# Reading the interface between a minibinder and TipA

The target is the transcriptional activator TipA, from Bacillota, and the sequence used may represent one domain of it.

Target sequence: MKMTVKEVATLTGISVRTLHYYHREGILIPSEISENKYRYYNEENLKLLHTILFLRELDFSIQEIKRILADPNYDEINSFKKQRHLLMLKRSRLDKLIALLENKIQGEMTMNFKPFDMKEIEENKMKYKSEVSERWGNSDAYHQSEQKTNHYSPEVWEAIHNEAEAIYAGFVNNMNKNAADLTVQDLVAQWQGHITKYYYECTKEILAGLGLMYSCDERFKTNIDEHAPGLAQFMSDAIAIYTSK

The binding site is mostly helical and rich in aromatic side chains. Facing it is a 73-residue minibinder with three helices.

Starting binder: MKFFKKNSSSSSSFFFNHILIHAVLAYLESKKGDPDDFDDLLDKLMEILSSSDDYEDTLELIDSKIDDFFDKN

Folding the sequences together gives this model.
């Protein structure tokens, strides 16, 4: 199957000029160019075009799209995280604009009469970036914890502390056992449950990260080992067993 | 949090656990990017634990450093 540039433009709703631009930028190269310079696009071209249009809808620049498509070592996940963050900031800005309009529609005089002053809008955009912290992936877990802990009373904080200390004491009292022992593995489950109960959902992936930090970073290892020599490595070993299941 | 005074041994353990539980999220994120960003964060967090100045806001200060990490990444 092959389609002319005009047929592709009709199918996708983008302009012939845009398809020529994508060809010039090297991100969508027609499968065939005739002697009369007609461009023909095959099914593989259409699949690639759908990918390009998806990334454009997410506000990626053409240069970023070129890196994503051309470089197999490009960190796509980090790029998508940054783009998600920018879209969330745009959403928050749009929410403020909608609220401004709603106030005007309801006859409220809550805004100055510079609704078209782009300088003020851009300053609010910058202020908004400084006032709103948005976190994605691991930042989503951190954000969940922040929302939960902001409402904790001193009594809740004391309970959290006492429960954590009891779990550490449990590890210290069982350090003479194999890390795979059922009592030790239950302590790992209690630690995971403690974090999930009070902070964020502590997945096995996050818990495994804790175990690595305990044994691999001297700043954490030294502090944990103040409870008992070798505790950090023991907890790391126990966590590694727990998370491998 | 009056009962969590920074200079008591009990409060020291509490603030360290708070750092540990939250810094793991930054640790995992740094494995996707620049590991020096996590090392810089952890140095700042350990300075907070060792400082005796503004006890009242120790949790807020810890959280603000972790917020800064996630805002940049």
């Amino acid at each position: 199957m092959k389609m002319t540039v005009k047929e592709v433009a009709t199918l996708t709703g983008i302009s012939v000029r845009t398809l020529h631009y994508y060809h010039r930028e090297g991100i969508l190269i027609p499968s065939e160019i005739s002697e009369n310079k007609y461009r023909y696009y095959n099914e593989e071209n259409l699949k690639l075009l759908h990918t390009i249009l998806f990334l454009r809808e997410l506000d990626f620049s053409i240069q970023e799209i070129k890196r994503i498509l051309a470089d197999p070592n490009y960190d796509e996940i980090n790029s998508f995280k940054k783009q998600r963050h920018l879209l969330m900031l745009k959403r928050s800005r749009l929410d403020k604009l909608i609220a401004l309009l709603e106030n005007k529609i309801q006859g409220e005089m809550t805004m100055n009469f510079k609704p078209f002053d782009m300088k003020e809008i851009e300053e609010n955009k910058m202020k908004y970036k400084s006032e709103v912290s948005e976190r994605w992936g691991n930042s989503d877990a951190y954000h969940q914890s922040e929302q939960k802990t902001n409402h904790y009373s001193p009594e809740v904080w004391e309970a959290i502390h006492n429960e954590a200390e009891a779990i550490y004491a449990g590890f210290v009292n069982n350090m003479n056992k194999n890390a795979a022992d059922l009592t030790v593995q239950d302590l790992v489950a209690q630690w995971q449950g403690h974090i999930t109960k009070y902070y964020y959902e502590c997945t096995k992936e996050i818990l495994a990260g804790l175990g690595l930090m305990y044994s691999c970073d001297e700043r954490f290892k030294t502090n944990i080992d103040e409870h008992a020599p070798g505790l950090a490595q023991f907890m790391s070993d126990a966590i590694a067993i727990y998370t491998s299941k | 949090m009056k009962f969590f005074k920074k200079n008591s041994s009990s409060s020291s353990s509490f603030f360290f656990n708070h750092i540990l539980i939250h810094a793991v999220l930054a640790y995992l994120e740094s494995k996707k990017g620049d590991p020096d960003d996590f090392d810089d964060l952890l140095d700042k967090l350990m300075e907070i634990l060792s400082s005796s100045d503004d006890y009242e806001d120790t949790l807020e200060l810890i959280d603000s450093k972790i917020d800064d990490f996630f805002d940049k990444n």

The binder's first helix runs past target Trp157, His161 and Tyr168 and sets nonpolar side chains against target Tyr199, Tyr200, Leu210 and Phe220. Its second helix meets target Arg219, while its third reaches target Tyr142 and Trp157.

All structures and binding effects here are computed predictions, so experiments might show something different. Each design mutates the incumbent, meaning the best binder so far, and is compared with it. Mutations carry forward only when a design becomes the new incumbent.

## The first helix and its aromatic surroundings

What does p.His22Glu + p.Pro35Met do to the starting binder?

The pair is predicted to be very damaging. Binder His22, in the first helix, lies against target Tyr142 and Tyr199 and hydrogen-bonds to Ser145, while binder Pro35, in the second, has no stable contact. The mutant cannot be placed reliably, so there are no new contacts to show which mutation is responsible.

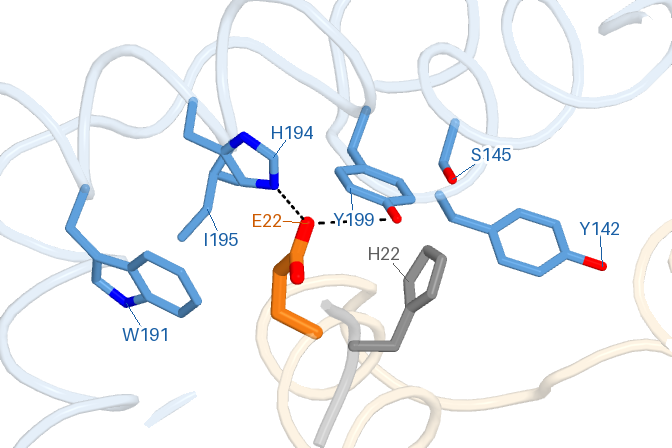
The p.His22Glu site, with the old side chain gray, the new one orange, and target residues including Tyr142, Ser145 and Tyr199 blue. The close-ups each come from a single predicted structure, whose polar contacts are dashed; the text goes by what most predictions agree on, which may be fewer bonds.

How does p.Leu20Tyr + p.Asp63Met compare?

It is far inferior by the score. Binder Leu20 nestles among target Leu210, Tyr214 and Phe220, and binder Asp63, in the third helix, has a backbone hydrogen bond with target Tyr142. No dependable pose emerges for the mutant. A larger, more polar tyrosine may fit the leucine's space poorly, though either mutation could contribute.

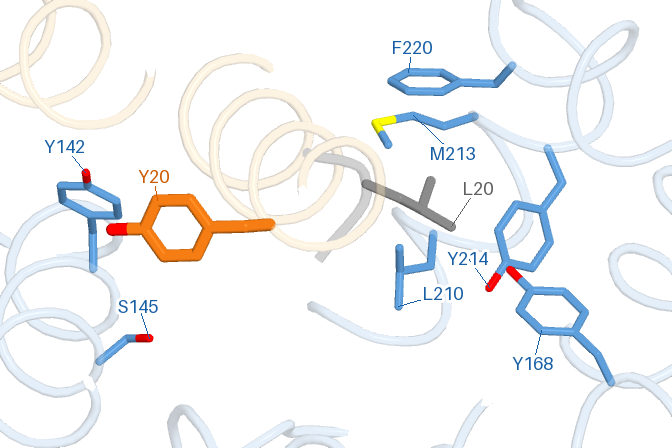
The p.Leu20Tyr mutation laid onto the earlier pose, near target Leu210, Tyr214 and Phe220.

What follows from p.Ile21Leu + p.Tyr27Ile, both in the first helix?

Binding is predicted to be severely impaired. In the incumbent, Ile21 contacts target Ile195, Tyr199 and Tyr200, with a backbone hydrogen bond to the last, and binder Tyr27 rests on target Met213. The mutant's position is uncertain. Since both replacements are hydrophobic, shape may matter here as well as greasiness.

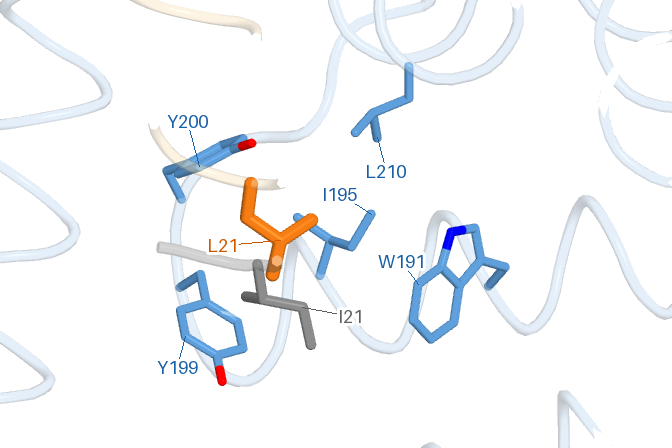
A view of p.Ile21Leu with target Ile195, Tyr199 and Tyr200.

Where does p.Met1Leu + p.His22Val stand?

This design is inferior by the score. At the binder's tip, Leu1 gains a contact with target Pro154 that methionine lacked. Binder Val22 keeps target Tyr199 but gives up Tyr142 and the hydrogen bond to Ser145, and in the shifted pose binder Val24 leaves target Ile206. Valine's short side chain cannot hydrogen-bond, which plausibly accounts for part of the loss.

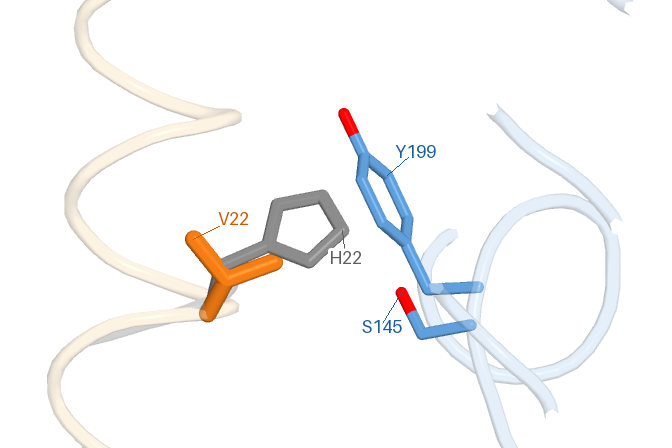
Target Ser145 and Tyr199 beside p.His22Val, with the old binder laid onto the new pose.

What is the effect of p.Phe14Ser + p.Glu29Leu?

These first-helix mutations are predicted to be highly damaging. Binder Phe14 sits against target Trp157 and His161, which the small serine only grazes. Binder Leu29 touches target Ser139 in place of glutamate's hydrogen bond to Asn138, and binder Phe70 also loses that asparagine as the pose moves. Lost aromatic packing and lost polar bonding may both count.

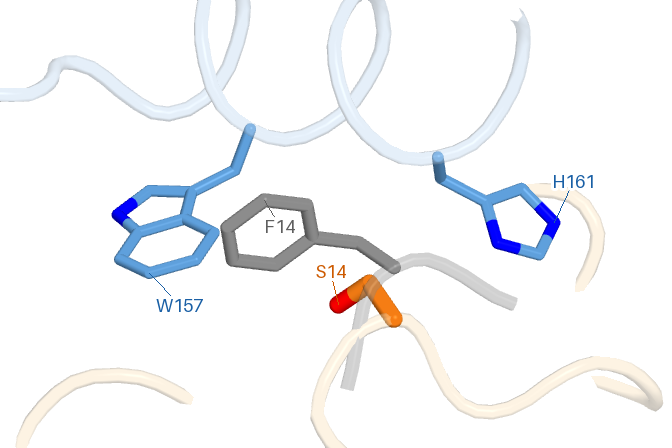
The p.Phe14Ser site facing target Trp157 and His161.

How does the binder fare with p.Ile21Phe + p.Leu25Met?

It is predicted to bind far less well. Binder Ile21 and Leu25, a helical turn apart, share target Tyr200, and Leu25 also reaches target Asn138, Ala141, Tyr142 and Ile206. A ring and a longer chain could overcrowd this patch, but the mutant yields no trustworthy pose in which to check.

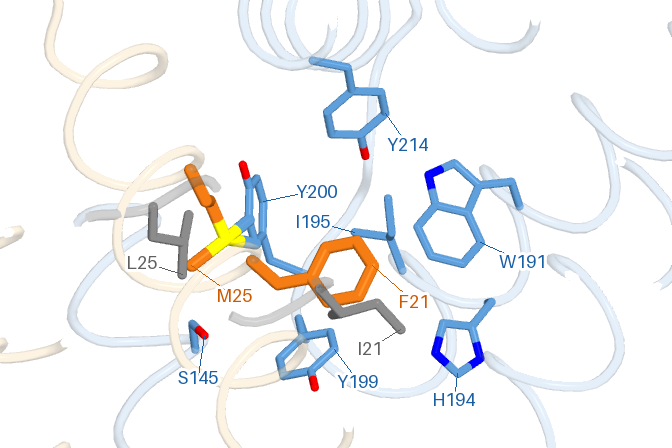
Both p.Ile21Phe and p.Leu25Met, amid target Trp191, Ile195, Tyr199 and Tyr200.

## Along the length of the first helix

What happens with p.Tyr27Gly + p.Leu28Glu?

The prediction is a large impairment of binding. Near the helix's end, binder Tyr27 and Leu28 cover target Met213 and Ile206, respectively. The new contacts are unresolved, but glycine removes a side chain and tends to loosen helices, while glutamate would bring charge to a nonpolar partner. Either could be costly.

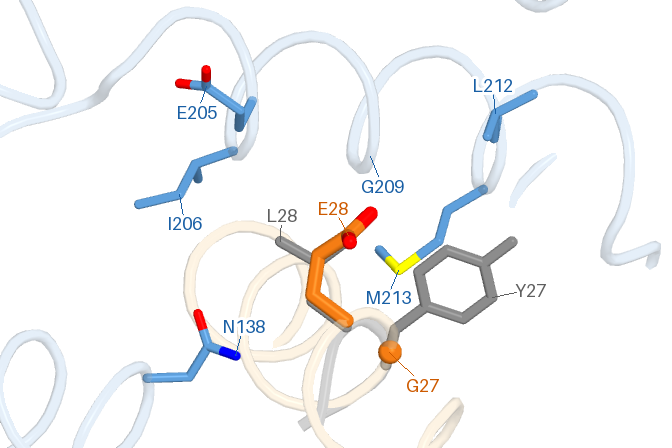
The p.Tyr27Gly + p.Leu28Glu variant laid onto the earlier pose, near target Ile206 and Met213.

How does the target receive p.Ser10Asp + p.Phe16Lys?

The design is far inferior by the score. Binder Ser10 hydrogen-bonds to target His161, and binder Phe16 leans on target Phe220, Asn223 and Ile224. With both positions charged, no convincing complex is modelled. Lysine is probably a poor substitute for a ring on this largely nonpolar surface, although its effect is not isolated.

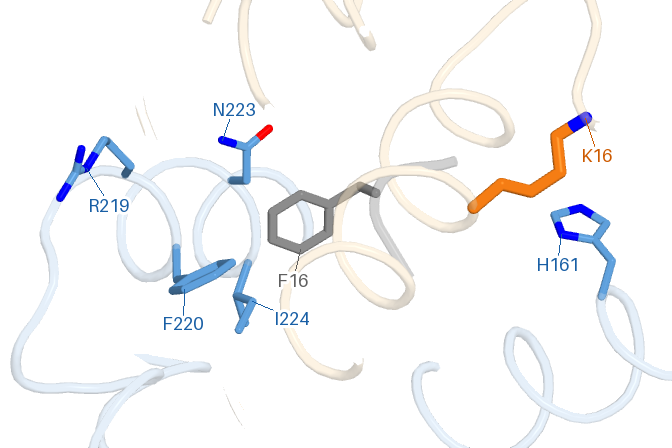
The p.Phe16Lys mutation superimposed on the earlier pose, with target Phe220, Asn223 and Ile224.

What about p.Asn17Lys + p.Leu20Ile?

This combination is predicted to be severely damaging. Binder Asn17 both touches and hydrogen-bonds to target Tyr168, while binder Leu20 occupies the patch around target Leu210. The mutant has no settled placement. Lysine may be too long for asparagine's bond, and isoleucine's branch near the backbone may alter the packing.

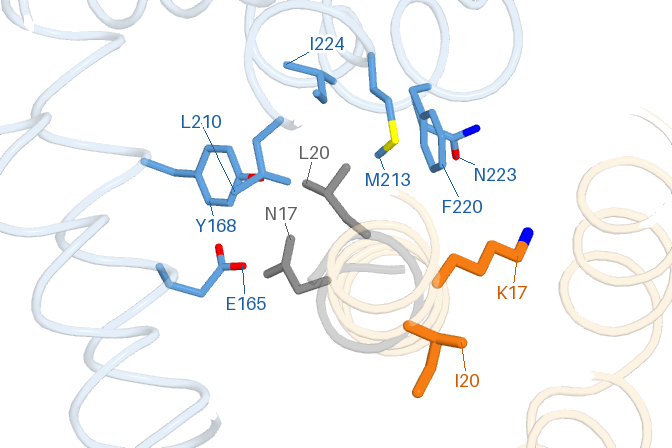
The p.Asn17Lys + p.Leu20Ile variant on the earlier pose, with target Tyr168, Leu210 and Phe220.

What comes of p.Met1Leu + p.Phe16Tyr?

Predicted binding is greatly impaired. Binder Met1 has no lasting contact to lose, whereas Phe16 adjoins target Phe220 and Ile224. Suspicion therefore falls on tyrosine's added hydroxyl, but without a reliable mutant pose this remains an inference.

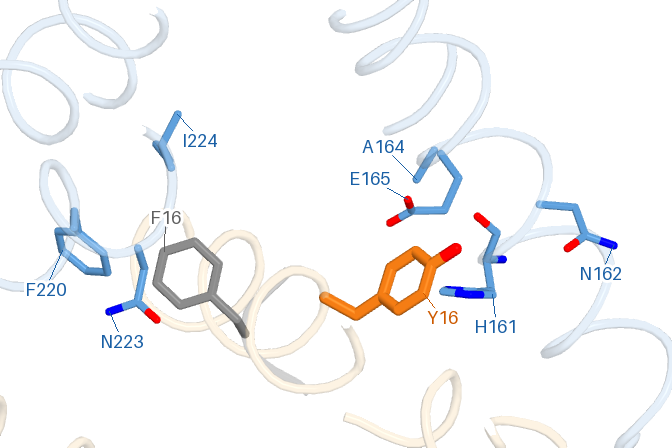
Target Phe220, Asn223 and Ile224 around p.Phe16Tyr, laid onto the earlier pose.

How does p.His22Glu + p.Leu25Ala perform?

It is predicted to be advantageous and becomes the incumbent. Binder Glu22 preserves histidine's hydrogen bond to target Ser145 and its packing with Tyr199, though not with Tyr142. Binder Ala25 retains target Ala141, Tyr142 and Tyr200 while releasing Asn138 and Ile206.

The pose shifts: binder Ser12 bonds to target Asn223, binder Asn17 reaches target Trp191, and binder Phe16 trades target Ile224 for Arg219. Binder Val24 loses target Ile206 and Gly209. Because Glu22 also appeared in the very damaging pairing with Met35, context seems important, and the smaller alanine may give the helix room to settle differently.

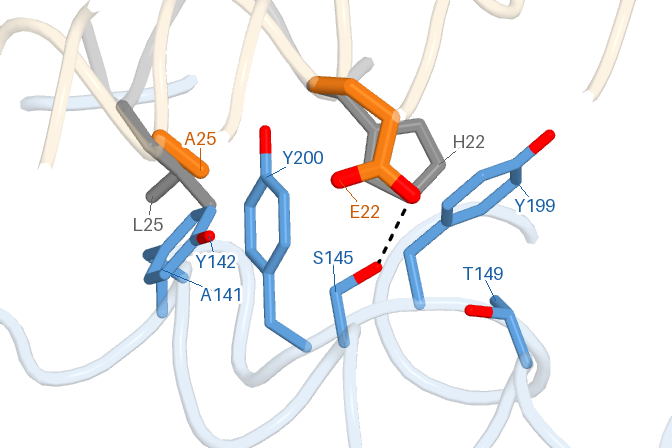
The p.His22Glu + p.Leu25Ala sites near target Tyr142, Ser145 and Tyr200, with the old binder laid onto the new pose.

## The third helix and the flanks of the site

With Glu22 and Ala25 in place, what does p.Met1Leu + p.Leu59Arg do?

It is predicted to be strongly damaging. Binder Met1 only brushes target Pro154, but binder Leu59, in the third helix, presses against target Trp157. The mutant cannot be positioned with confidence. Exchanging a compact nonpolar partner of tryptophan for a long, charged one is a plausible cause.

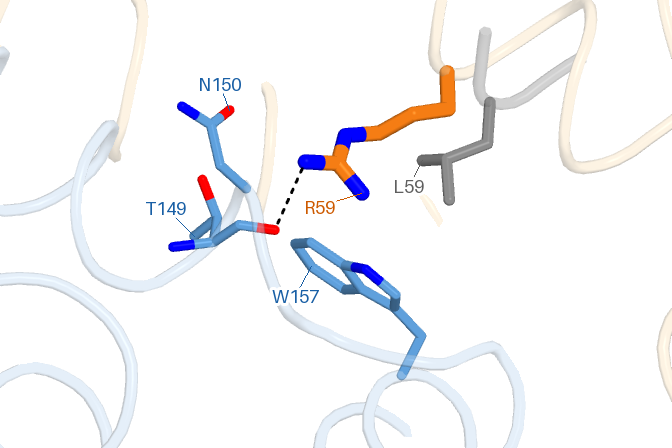
The p.Leu59Arg site with target Thr149, Asn150 and Trp157.

What results from p.Leu28Phe + p.Phe70Leu?

The pair is predicted to improve binding, and both mutations join the incumbent. Where binder Leu28 touched only target Ile206, Phe28 adds Arg135 and Glu205, plus a hydrogen bond between its backbone and that of target Gly137. In the third helix, binder Leu70 keeps target Tyr142 but lets go of His143.

Elsewhere, binder Glu22, Tyr27 and Ser30 gain contacts with target Tyr142, Trp136 and Gly137, respectively. Binder Asn17 loses target Trp191, and binder Asp39 loses both a salt bridge to target Arg219 and an unfavorable approach to Asp217. The broader ring may help engage the target's loop, but neither mutation is tested alone.

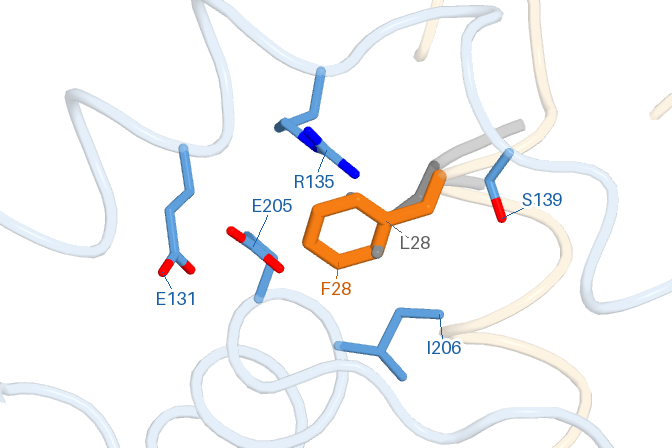
The p.Leu28Phe site near target Arg135, Glu205 and Ile206, with the old binder laid onto the new pose.

How does p.Phe16Tyr + p.Leu59Arg measure up to this incumbent?

By the score, it is far inferior. Binder Tyr16 keeps phenylalanine's partners, target Arg219, Phe220 and Asn223, whereas binder Arg59 leaves target Trp157 to hydrogen-bond with Asn150. The binder shifts, its Glu22 losing target Tyr199 and its Tyr27 losing target Trp136. The new bond apparently cannot offset the lost packing.

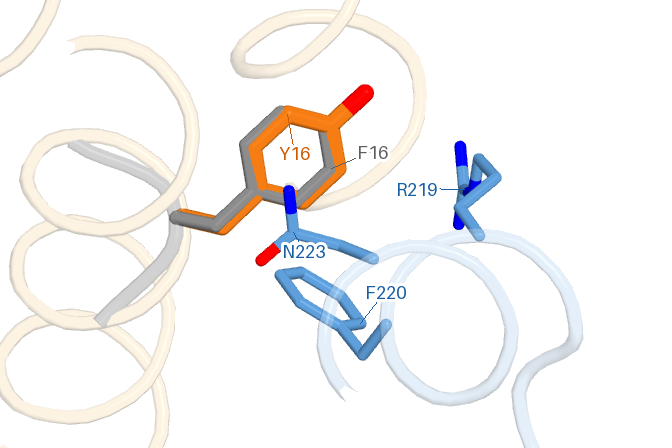
A view of p.Phe16Tyr against target Arg219, Phe220 and Asn223.

And p.Glu56Phe + p.Leu59Arg, both in the third helix?

A large loss of binding is predicted. Neither glutamate nor phenylalanine at binder position 56 holds a steady contact. Binder Arg59 exchanges packing on target Trp157 for a hydrogen bond to Thr149, and the altered pose separates binder Phe3 and Ser10 from target His161. The arginine is the likelier cause.

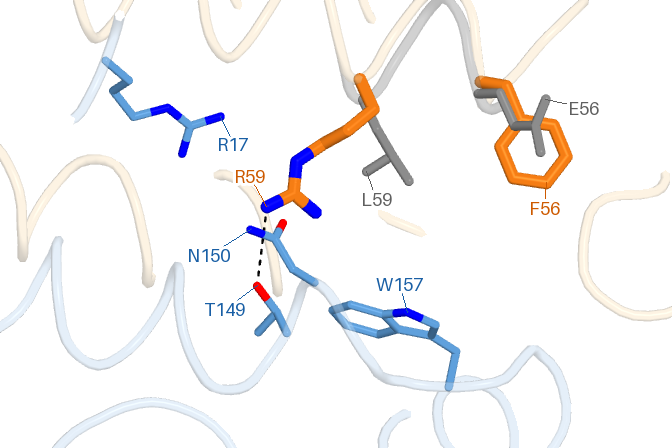
The p.Glu56Phe + p.Leu59Arg sites near target Thr149 and Trp157, with the old binder on the new pose.

What does p.Met1Leu + p.Leu59Arg do now that the binder carries Phe28 and Leu70?

It is again predicted to be very damaging. Binder Leu1 lacks methionine's contact with target Pro154, and binder Arg59 turns from target Trp157 to Asn150. Although binder Phe28 gains target Gly209 in the shifted pose, binder Phe3 and Phe4 lose target Glu158 and Trp157, suggesting that this whole flank loosens.

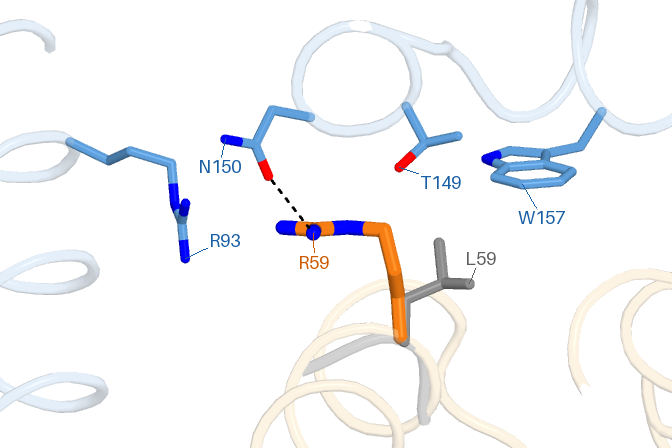
Target Asn150 and Trp157 beside p.Leu59Arg, with the old binder on the new pose.

## The chain ends and polar positions

What difference does p.Met1Leu + p.Ser9Lys make?

The pair is predicted to be tolerated, with about the same result as the incumbent, which stays. Binder Leu1 rests on target Pro154 as methionine does, and binder Lys9 just skims target Glu226 where serine had no stable partner. This suggests that Leu1 was not the main problem in earlier designs.

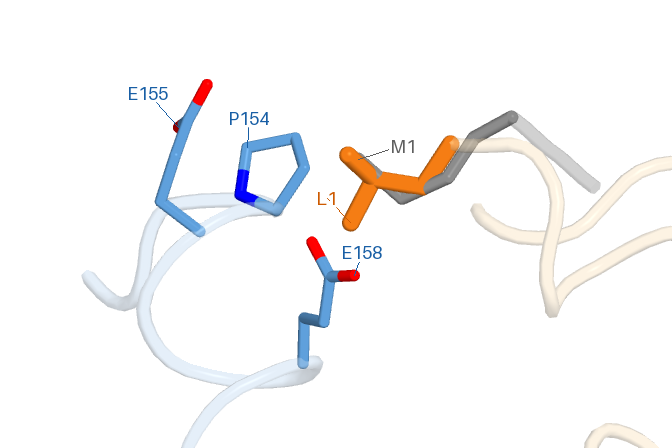
The p.Met1Leu site with target Pro154, Glu155 and Glu158.

How does p.Asn17Asp + p.Asp71Ala turn out?

It is predicted to impair binding greatly. Binder Asp17 keeps asparagine's hydrogen bond and packing with target Tyr168 and adds Trp191, but places a negative charge near target Glu165. Binder position 71, in the third helix, has no steady contact either way. The pose changes, and binder Phe3 loses target Glu158 and His161. Charge repulsion is a reasonable, unproven explanation.

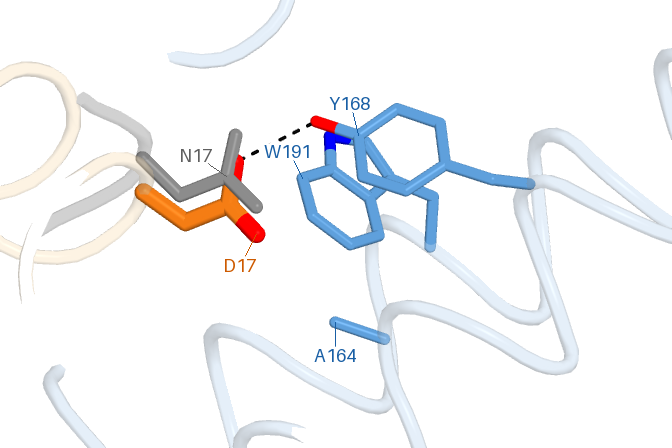
A view of p.Asn17Asp with target Ala164, Tyr168 and Trp191.

## The interface as a whole

The best design carries p.His22Glu + p.Leu25Ala + p.Leu28Phe + p.Phe70Leu. It is far superior to the start by the score, and its interface is predicted with confidence.

Final binder: MKFFKKNSSSSSSFFFNHILIEAVAAYFESKKGDPDDFDDLLDKLMEILSSSDDYEDTLELIDSKIDDFLDKN

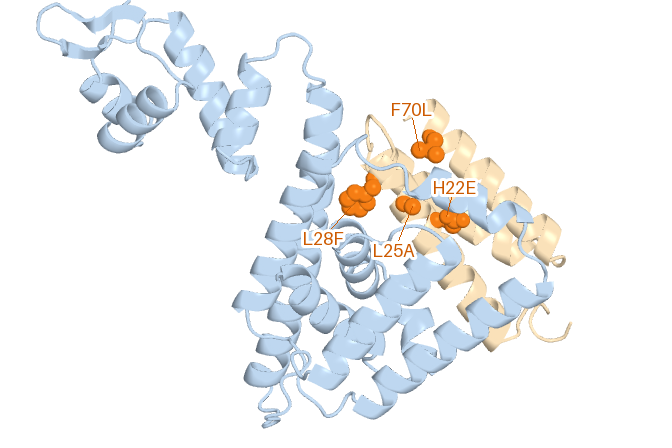
The final complex, with the target pale blue, the binder pale orange and side chains that differ from the start as orange spheres.

The predictions favor a first helix with closely fitted nonpolar side chains: binder Phe14 on target Trp157 and His161, binder Phe16 and Leu20 around target Phe220, and binder Ile21 against target Tyr199 and Tyr200. They also favor a neutral hydrogen-bonding residue at binder position 17, facing target Tyr168, and nonpolar Leu59 on the binder's third helix, facing target Trp157.

The predicted gains come in pairs. One combines binder Glu22, bonded to target Ser145, with a small Ala25. The other combines aromatic Phe28 in the binder, reaching target Arg135 and Ile206, with binder Leu70 on target Tyr142.

The predictions disfavor designs with arginine at binder position 59, charge at 16, 17 or 28, tyrosine at 16, serine at 14, or reshaped side chains at 20 and 21. Because every mutation comes with a partner, these preferences are firmer for the pairs than for any single residue.